# Minibinder mutations against an Aquincola RelE/ParE family toxin

The target was a type II toxin-antitoxin system RelE/ParE family toxin from Aquincola.

Target sequence: MSAAARARVTATPGFARRLAEARQFMAQQDAESAPRRWARLQAQVQAVRGRLASYPAMGRPARAMDSTSVHTQAMRDALSALLASLGLHGLREVVIGRYVLLYAHDDARVVLLSLRHERQLSFRLS

Starting minibinder: MTKEERYYYYEFVLLSYHQDFKEEKGEGSSASDEELEDYAKERLMEEFGLSEEIAKELAEEFIRRIRQ

Predicted structure:
């Protein structure tokens, strides 16, 4: 009948906001190319969403949790609190073209948390 | 924020819900637009905490756009 169970993939309001911001930035930088660049990003995110449903642990462990510097402590604390509120333990990232997608997961769930351009230093969660 | 701008904030998730809906109904399903609209509305309310009125407006707009 059906294949092995797939994880349920959802998105947070923060993730939706990051996508909308990326779309707006594309239009601000070059209105002519923005529709094509947006369509490509959207398609790439949808494709990764499908892969994450089958393979929740496919991303690499989130680099935001690797640093011990004082400069990143607020981000680590916010991420820890967010994971606790979701009841999830895994925090990973995956590269999508020029962007990096941050997500939380276990074996049954994937929650898309944020998106940043590769040139940005950190994610925004709210 | 305009209604157009609001729709684009949710467009990605609405497209995702459409894909989930198709997978849940299976290939060759004759599910109606009303069923898809209700599905998307419910997902928006559950996952984003939107009021039923706003979720309904977004889902209706989504159906209208995919029928063009």
């Amino acid at each position: 009948m059906s294949a092995a169970a797939r994880a349920r993939v959802t998105a947070t309001p923060g993730f939706a906001r990051r996508l909308a911001e990326a779309r707006q930035f594309m239009a601000q930088q070059d209105a002519e190319s923005a529709p094509r660049r947006w369509a490509r990003l959207q398609a790439q995110v949808q494709a990764v969403r499908g892969r994450l449903a089958s393979y929740p642990a496919m991303g690499r462990p989130a680099r935001a949790m690797d640093s011990t510097s004082v400069h990143t402590q607020a981000m680590r604390d916010a991420l820890s609190a967010l994971l606790a509120s979701l009841g999830l333990h895994g925090l990973r990232e995956v590269v999508i073209g020029r962007y990096v997608l941050l997500y939380a997961h276990d074996d049954a769930r994937v929650v898309l948390l944020s998106l940043r351009h590769e040139r940005q230093l950190s994610f925004r969660l709210s | 924020m305009t209604k157009e701008e609001r729709y684009y904030y949710y467009e990605f998730v609405l497209l995702s819900y459409h894909q989930d809906f198709k997978e849940e109904k299976g290939e060759g399903s004759s599910a109606s637009d009303e069923e898809l609209e209700d599905y998307a509305k419910e997902r928006l309310m559950e996952e984003f905490g939107l009021s039923e009125e706003i979720a309904k407006e977004l889902a209706e707009e989504f159906i209208r756009r995919i029928r063009q």

All structures and binding effects described here were computed, and however plausible, none was measured.

## Step 1: p.Glu5Asp

Predicted binding was weaker with p.Glu5Asp. Glu5, in the binder's first helix, had no steady target contact, yet the variant could not be placed reliably. Aspartate's lower helix propensity might have mattered, but the contacts offered no explanation.

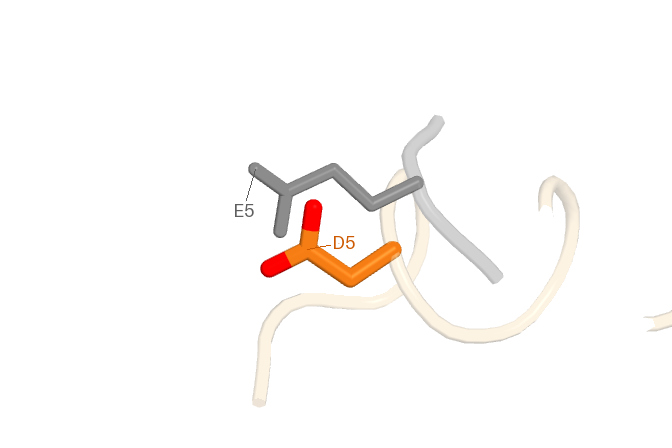
The p.Glu5Asp site, with the old side chain gray and the new one orange; target residues, blue in the close-ups, are too distant to appear here. Only one of the repeated predictions is pictured each time, with dashes for its possible hydrogen bonds; some don't hold up in repeat predictions, and the text doesn't count them.

## Step 2: p.Leu15Lys

The p.Leu15Lys mutation was predicted to be neutral. Leu15, on helix 1, had rested against target Gln42, whereas lysine only grazed Gln42 and Gln46. Binder Arg43 gained a hydrogen bond to the backbone of target Val9, but the starting design remained the baseline.

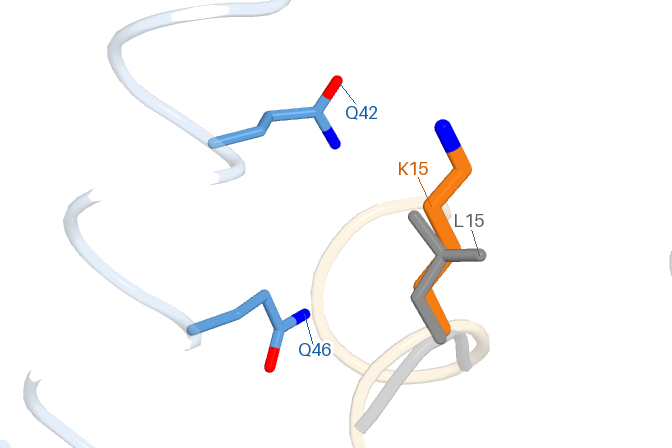
The p.Leu15Lys site beside target Gln42 and Gln46.

## Step 3: p.Ser16Asn

Predicted affinity decreased sharply with p.Ser16Asn. Ser16 on helix 1 had hydrogen-bonded to target Gln46 and lain against Arg49, while the variant had no dependable pose. Asparagine can also form hydrogen bonds, so its extra bulk was a likely problem.

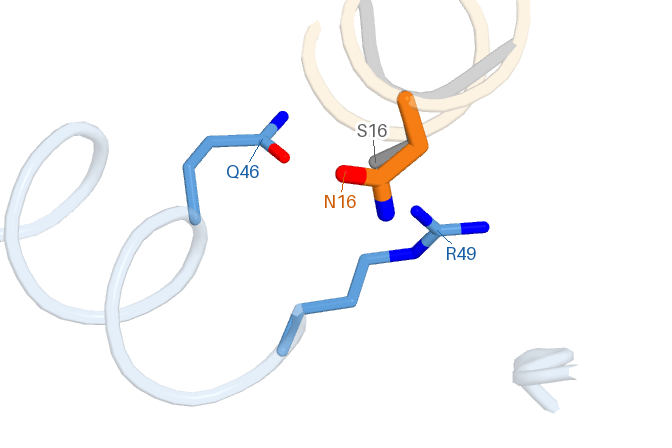
The p.Ser16Asn variant laid onto the earlier pose, with target Gln46 and Arg49.

## Step 4: p.Glu11Asp

The p.Glu11Asp mutation was expected to reduce affinity greatly. Glu11 on helix 1 had formed a salt bridge with target Arg23. Aspartate kept the charge, but the binding mode became uncertain, perhaps because the shorter side chain reached less far or supported the helix less well.

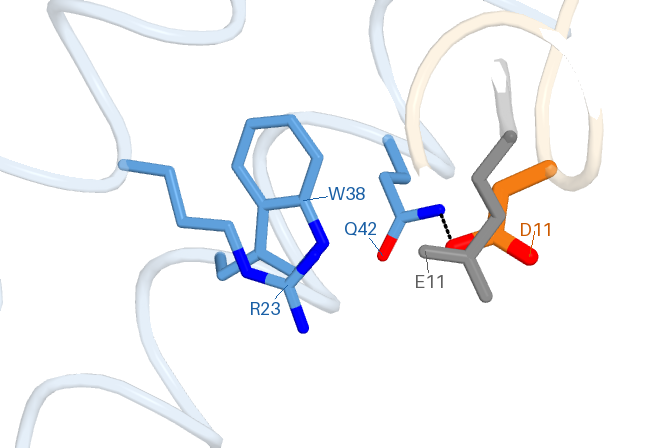
The p.Glu11Asp site with target Arg23, Trp38 and Gln42.

## Step 5: p.Phe48Tyr

On helix 2, p.Phe48Tyr was predicted to be deleterious. Phe48 had leaned against target Thr12 and Pro13, and tyrosine gave no convincing complex. The added hydroxyl may have been hard to accommodate in that largely nonpolar contact.

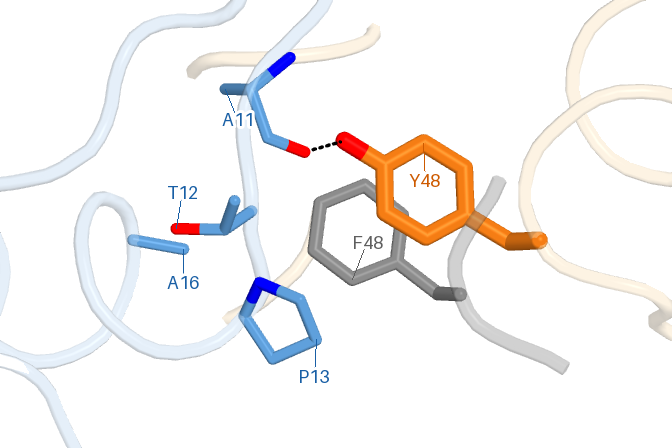
The p.Phe48Tyr site with target Ala11, Thr12, Pro13 and Ala16.

## Step 6: p.Tyr9Trp

With p.Tyr9Trp, predicted binding was much weaker. Tyr9 on helix 1 had lain across Arg17 and Ala20 of a target helix. The variant's placement was unreliable, possibly because the larger indole fitted that surface poorly.

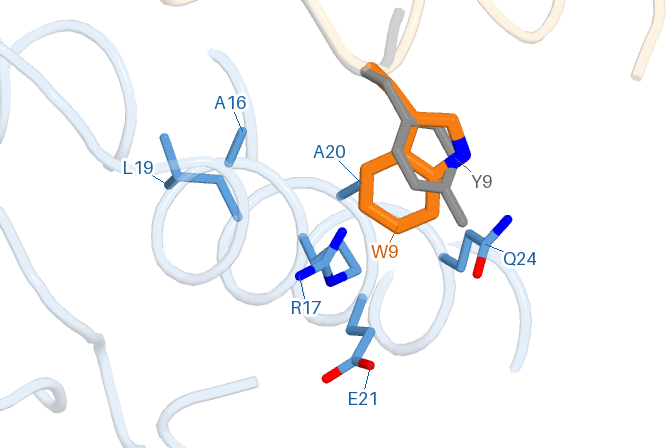
The p.Tyr9Trp variant laid onto the earlier pose, near target Ala16, Arg17 and Ala20.

## Step 7: p.Tyr9Leu

Predicted affinity decreased with p.Tyr9Leu, which replaced the ring touching target Arg17 and Ala20 with a branched aliphatic group. No trustworthy pose emerged. Together with tryptophan, this suggested that tyrosine's particular shape or hydroxyl mattered more than hydrophobicity alone.

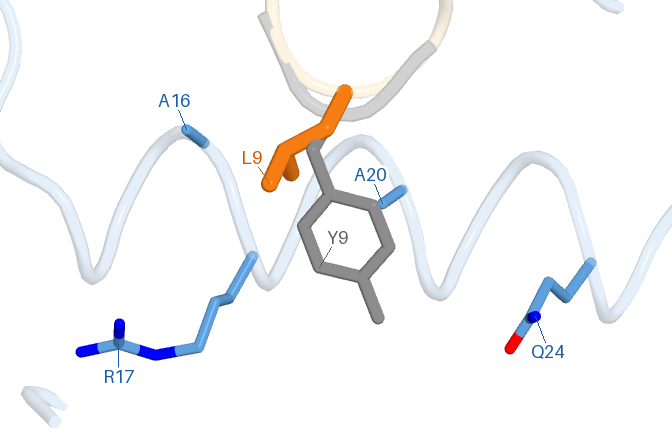
The p.Tyr9Leu site with target Ala16, Arg17, Ala20 and Gln24.

## Step 8: p.Glu47Gln

The p.Glu47Gln mutation was predicted to be strongly deleterious. Glu47 on helix 2 had paired with Arg8 and touched Thr10, both on a target strand. Glutamine is similar in size but uncharged, so losing the salt bridge plausibly explained the poorly defined complex.

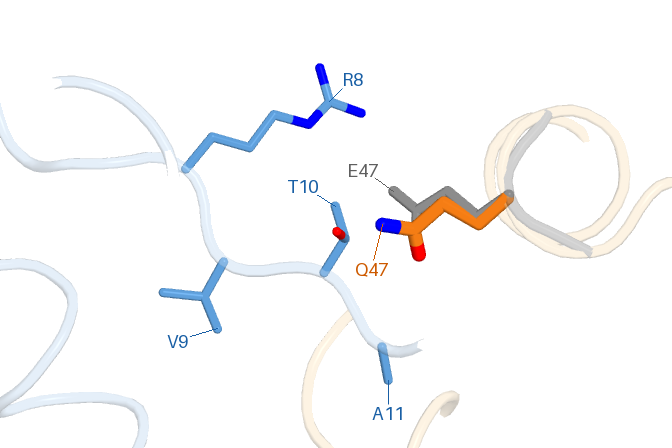
The p.Glu47Gln variant laid onto the earlier pose, beside target Arg8 through Ala11.

## Step 9: p.Arg43Tyr

Predicted binding was far weaker after p.Arg43Tyr. Arg43 on helix 2 had sat near the like charges of target Arg8 and Arg49, yet replacing it left no credible pose. Repulsion alone could not explain this; a rigid ring may have fitted worse than the flexible arginine.

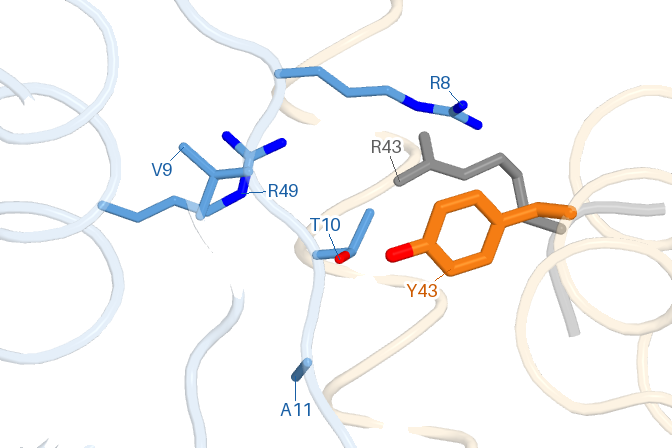
The p.Arg43Tyr site with target Arg8, Val9 and Arg49.

## Step 10: p.Ser16Gly

The p.Ser16Gly mutation was expected to enhance affinity. Serine's hydrogen bond to target Gln46 gave way to one from the glycine backbone to Arg49. Elsewhere, binder Arg43 bonded to the backbone of target Val9, while binder Glu23 lost its salt bridge to target Arg6. Glycine usually destabilizes helices, but here it may have allowed a closer approach. This variant became the baseline.

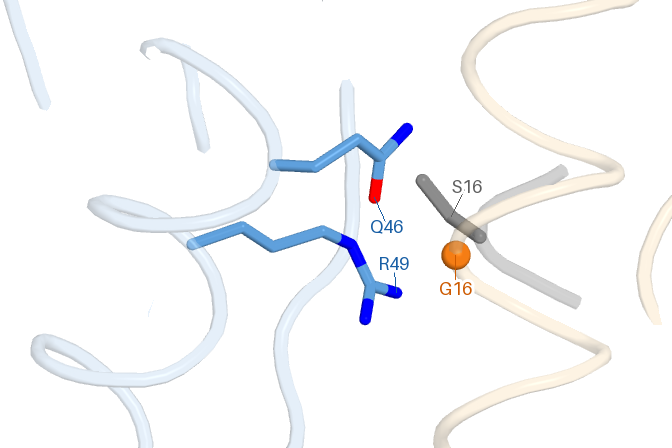
The p.Ser16Gly site facing target Gln46 and Arg49.

## Step 11: p.Phe12Leu

Predicted affinity fell steeply with p.Phe12Leu. Phe12 on helix 1 had nestled among target Phe15, Leu19, Val45, Gln46 and Leu112. Leucine kept Leu19, Val45 and the backbone hydrogen bond to Gln46, but touched Trp38 and Gln42 in place of Phe15 and Leu112. It apparently filled this hydrophobic pocket less well, and a new contact between binder Phe48 and target Ala11 did not compensate.

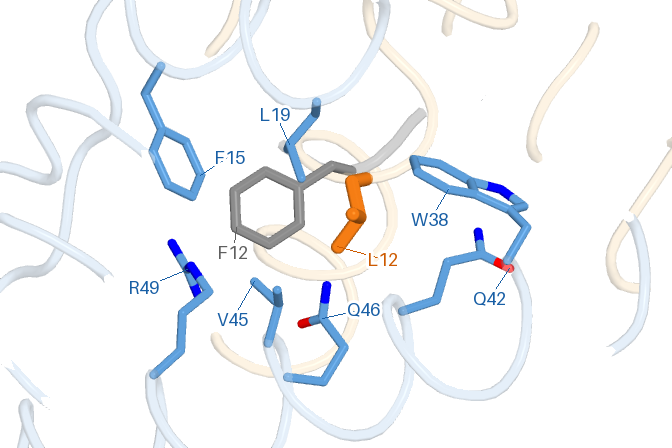
The p.Phe12Leu site among target Phe15, Leu19, Trp38, Gln42, Val45 and Gln46.

## Step 12: p.Gly16Leu

The p.Gly16Leu mutation was expected to reduce affinity markedly. Glycine's backbone had bonded to target Arg49, while leucine yielded no reliable arrangement. Both polar asparagine and nonpolar leucine had now fared badly here, pointing to a shortage of space.

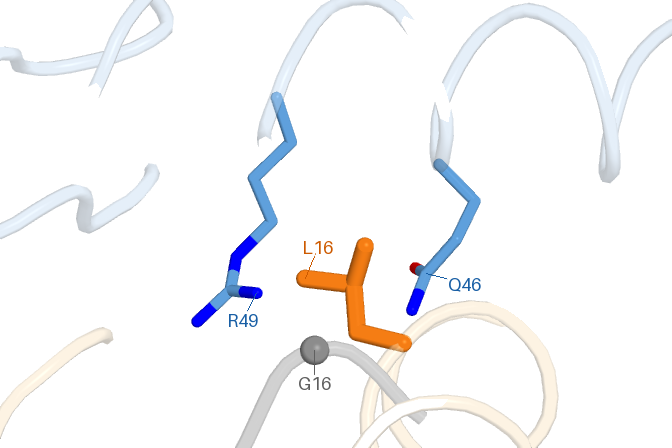
The p.Gly16Leu site with target Gln46 and Arg49.

## Step 13: p.Tyr39Thr

For p.Tyr39Thr, predicted binding was much weaker. Tyr39 on helix 2 had made no lasting target contact, so the interface did not account for the variant's uncertain pose. A small, beta-branched residue might have unsettled the binder's own fold.

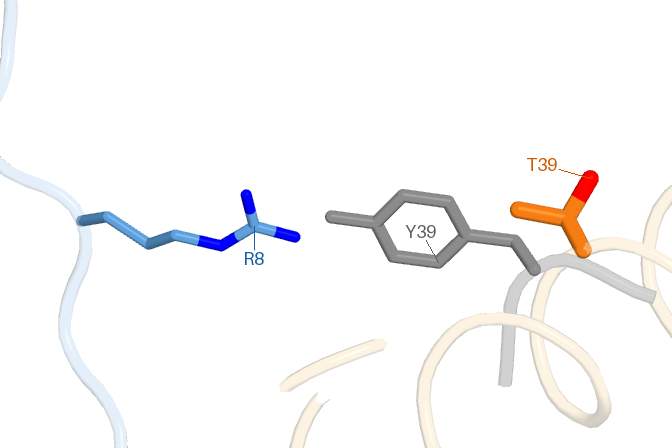
The p.Tyr39Thr site near target Arg8.

## Step 14: p.Leu15Lys

On the Gly16 baseline, p.Leu15Lys was predicted to be beneficial. Lysine lay against target Gln42 as leucine had, and added a hydrogen bond to it. The mutation had been neutral alongside Ser16, so glycine may have positioned the helix to use the amino group. Lys15 was carried forward.

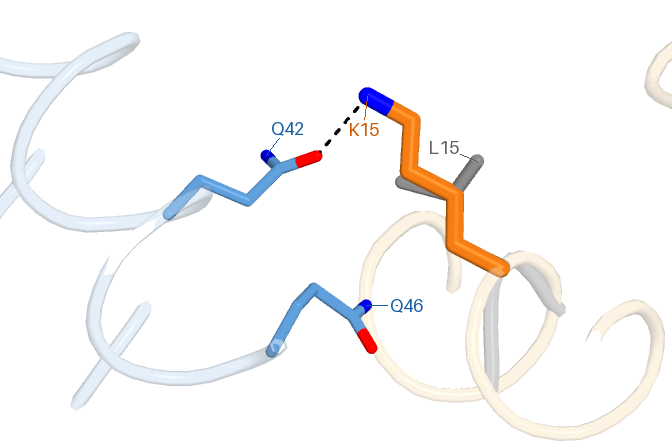
The p.Leu15Lys site in the Gly16 design, with target Gln42 and Gln46.

## Step 15: p.Glu47Asp

A large decrease in predicted affinity followed p.Glu47Asp. Aspartate preserved both the salt bridge to target Arg8 and the contact with Thr10. However, binder Lys15 and Glu23 lost their packing against target Gln42 and Arg6, respectively, while binder Tyr9 gained contact with target Pro13. The shorter side chain may have held its partners at the expense of the fit elsewhere.

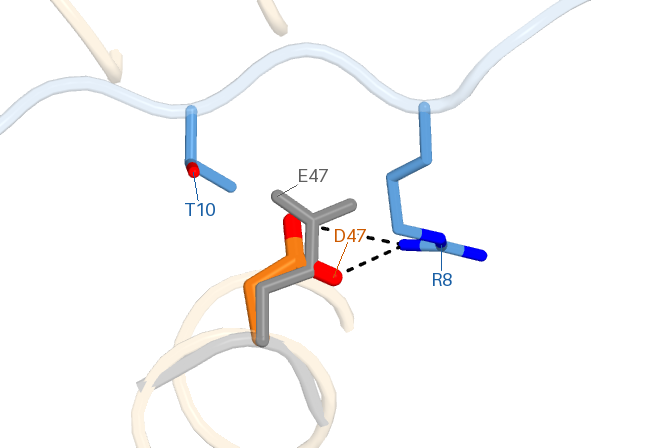
The p.Glu47Asp site with target Arg8 and Thr10, the old binder laid onto the new pose.

## Step 16: p.Val13Gln

Predicted affinity increased with p.Val13Gln on helix 1. Valine had only brushed target Ala11, and glutamine lightly touched Ala11, Phe15 and Ala16. Binder Tyr9 gained packing against target Ala20, binder Phe48 met target Ala16, and the binder's Phe12 formed a backbone hydrogen bond with target Gln42. Meanwhile, Tyr9 lost hydrogen bonds to target Arg17 and the Pro13 backbone, and binder Lys15 lost its bond to Gln42.

The benefit therefore seemed indirect, perhaps from a small reseating of the binder or glutamine's greater helix propensity. This variant became the baseline.

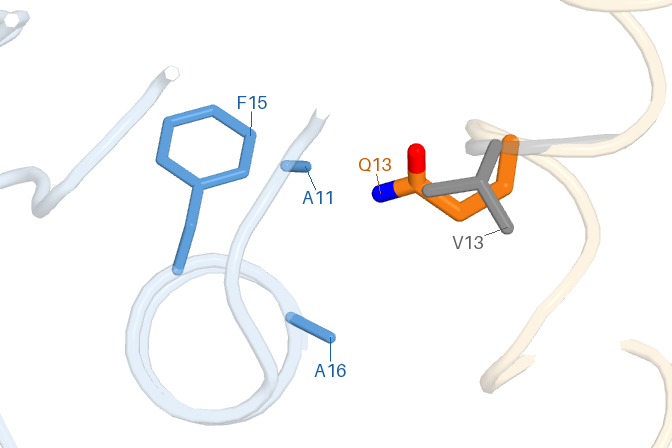
The p.Val13Gln site with target Ala11, Phe15 and Ala16.

## Step 17: p.Tyr10Leu

The p.Tyr10Leu mutation was expected to reduce affinity. Neither side chain at this helix 1 position steadily touched the target, but the pose shifted. Binder Met1 reached target Pro13, and binder Glu4 and Tyr8 made polar contacts with target Arg23. In exchange, Tyr9 lost its packing against target Arg17 and Ala20, and Phe12 its backbone bond to Gln42. Tyr10 may have helped orient the helix.

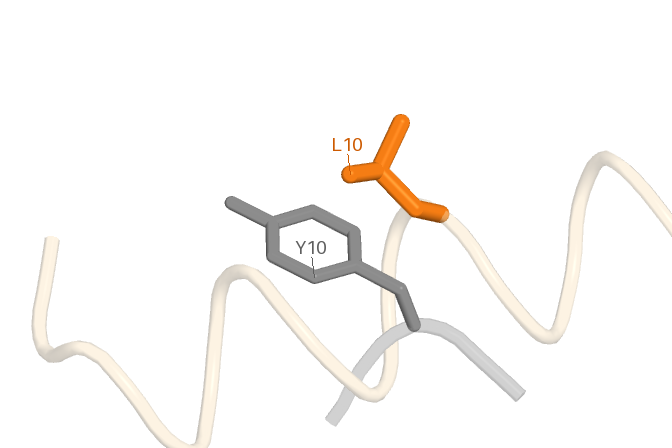
The p.Tyr10Leu site, with no target residue close enough to draw.

## Step 18: p.Glu23Asp

Predicted binding was essentially unchanged by p.Glu23Asp. Glu23, on helix 1, had both packed against and formed a salt bridge with Arg6 in a target loop. Aspartate kept only the salt bridge, which apparently sufficed. The baseline retained glutamate.

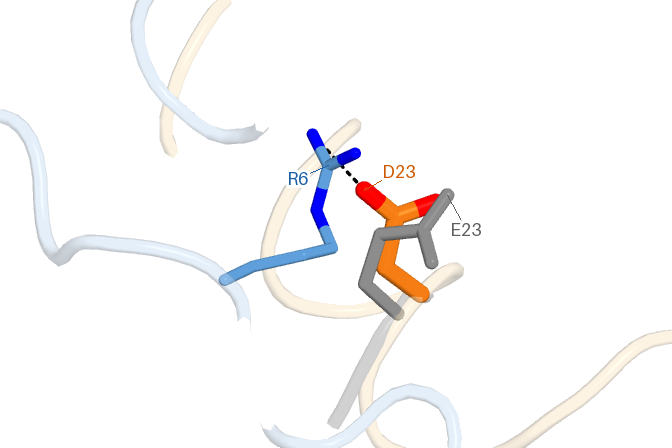
The p.Glu23Asp site beside target Arg6.

## The resulting design

The best design was p.Val13Gln/p.Leu15Lys/p.Ser16Gly. Its predicted binding was far stronger than that of the starting minibinder, and its interface was modelled with confidence.

Final sequence: MTKEERYYYYEFQLKGYHQDFKEEKGEGSSASDEELEDYAKERLMEEFGLSEEIAKELAEEFIRRIRQ

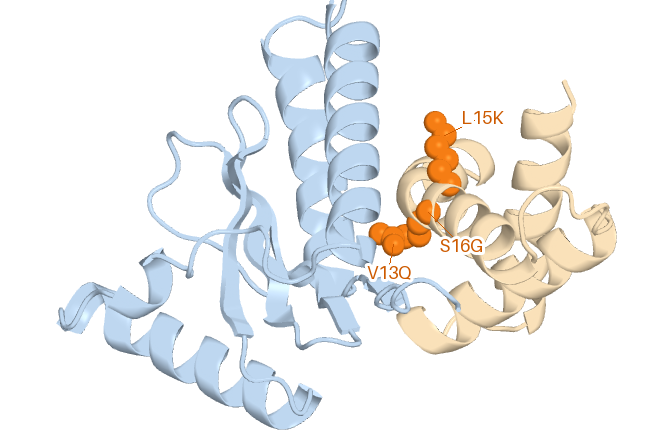
The whole final complex, with the target pale blue, the binder pale orange and the side chains that differ from the start as orange spheres.

## What this target wants from a binder

The predictions favored an aromatic anchor, binder Phe12, in the pocket lined by target Phe15, Leu19, Val45 and Leu112. Around it, they preferred tyrosine at binder position 9, against target Ala16, Arg17 and Ala20, and phenylalanine at 48, against Pro13 and Ala16. Position 16 did best as glycine, its backbone bonded to target Arg49. Lys15 helped once that glycine was present, and Gln13 helped in turn, although neither had a firm target contact in the final model.

Acidic binder residues complemented the target's arginines, with Asp20 meeting Arg49, Glu23 meeting Arg6 and Glu46 meeting Arg8. Position 23 accepted either acid, whereas 11 and 47 favored full-length glutamate, even though their salt bridges were absent from the final model. Binder Arg43, bonded to the target's Val9 backbone, was worth keeping despite nearby positive charges.

The predictions argued against bulk at position 16, a smaller anchor at 12, and assuming that conservative swaps are harmless. They also favored leaving binder Glu5, Tyr10 and Tyr39 in place, since changing each weakened predicted binding although none steadily touched the target.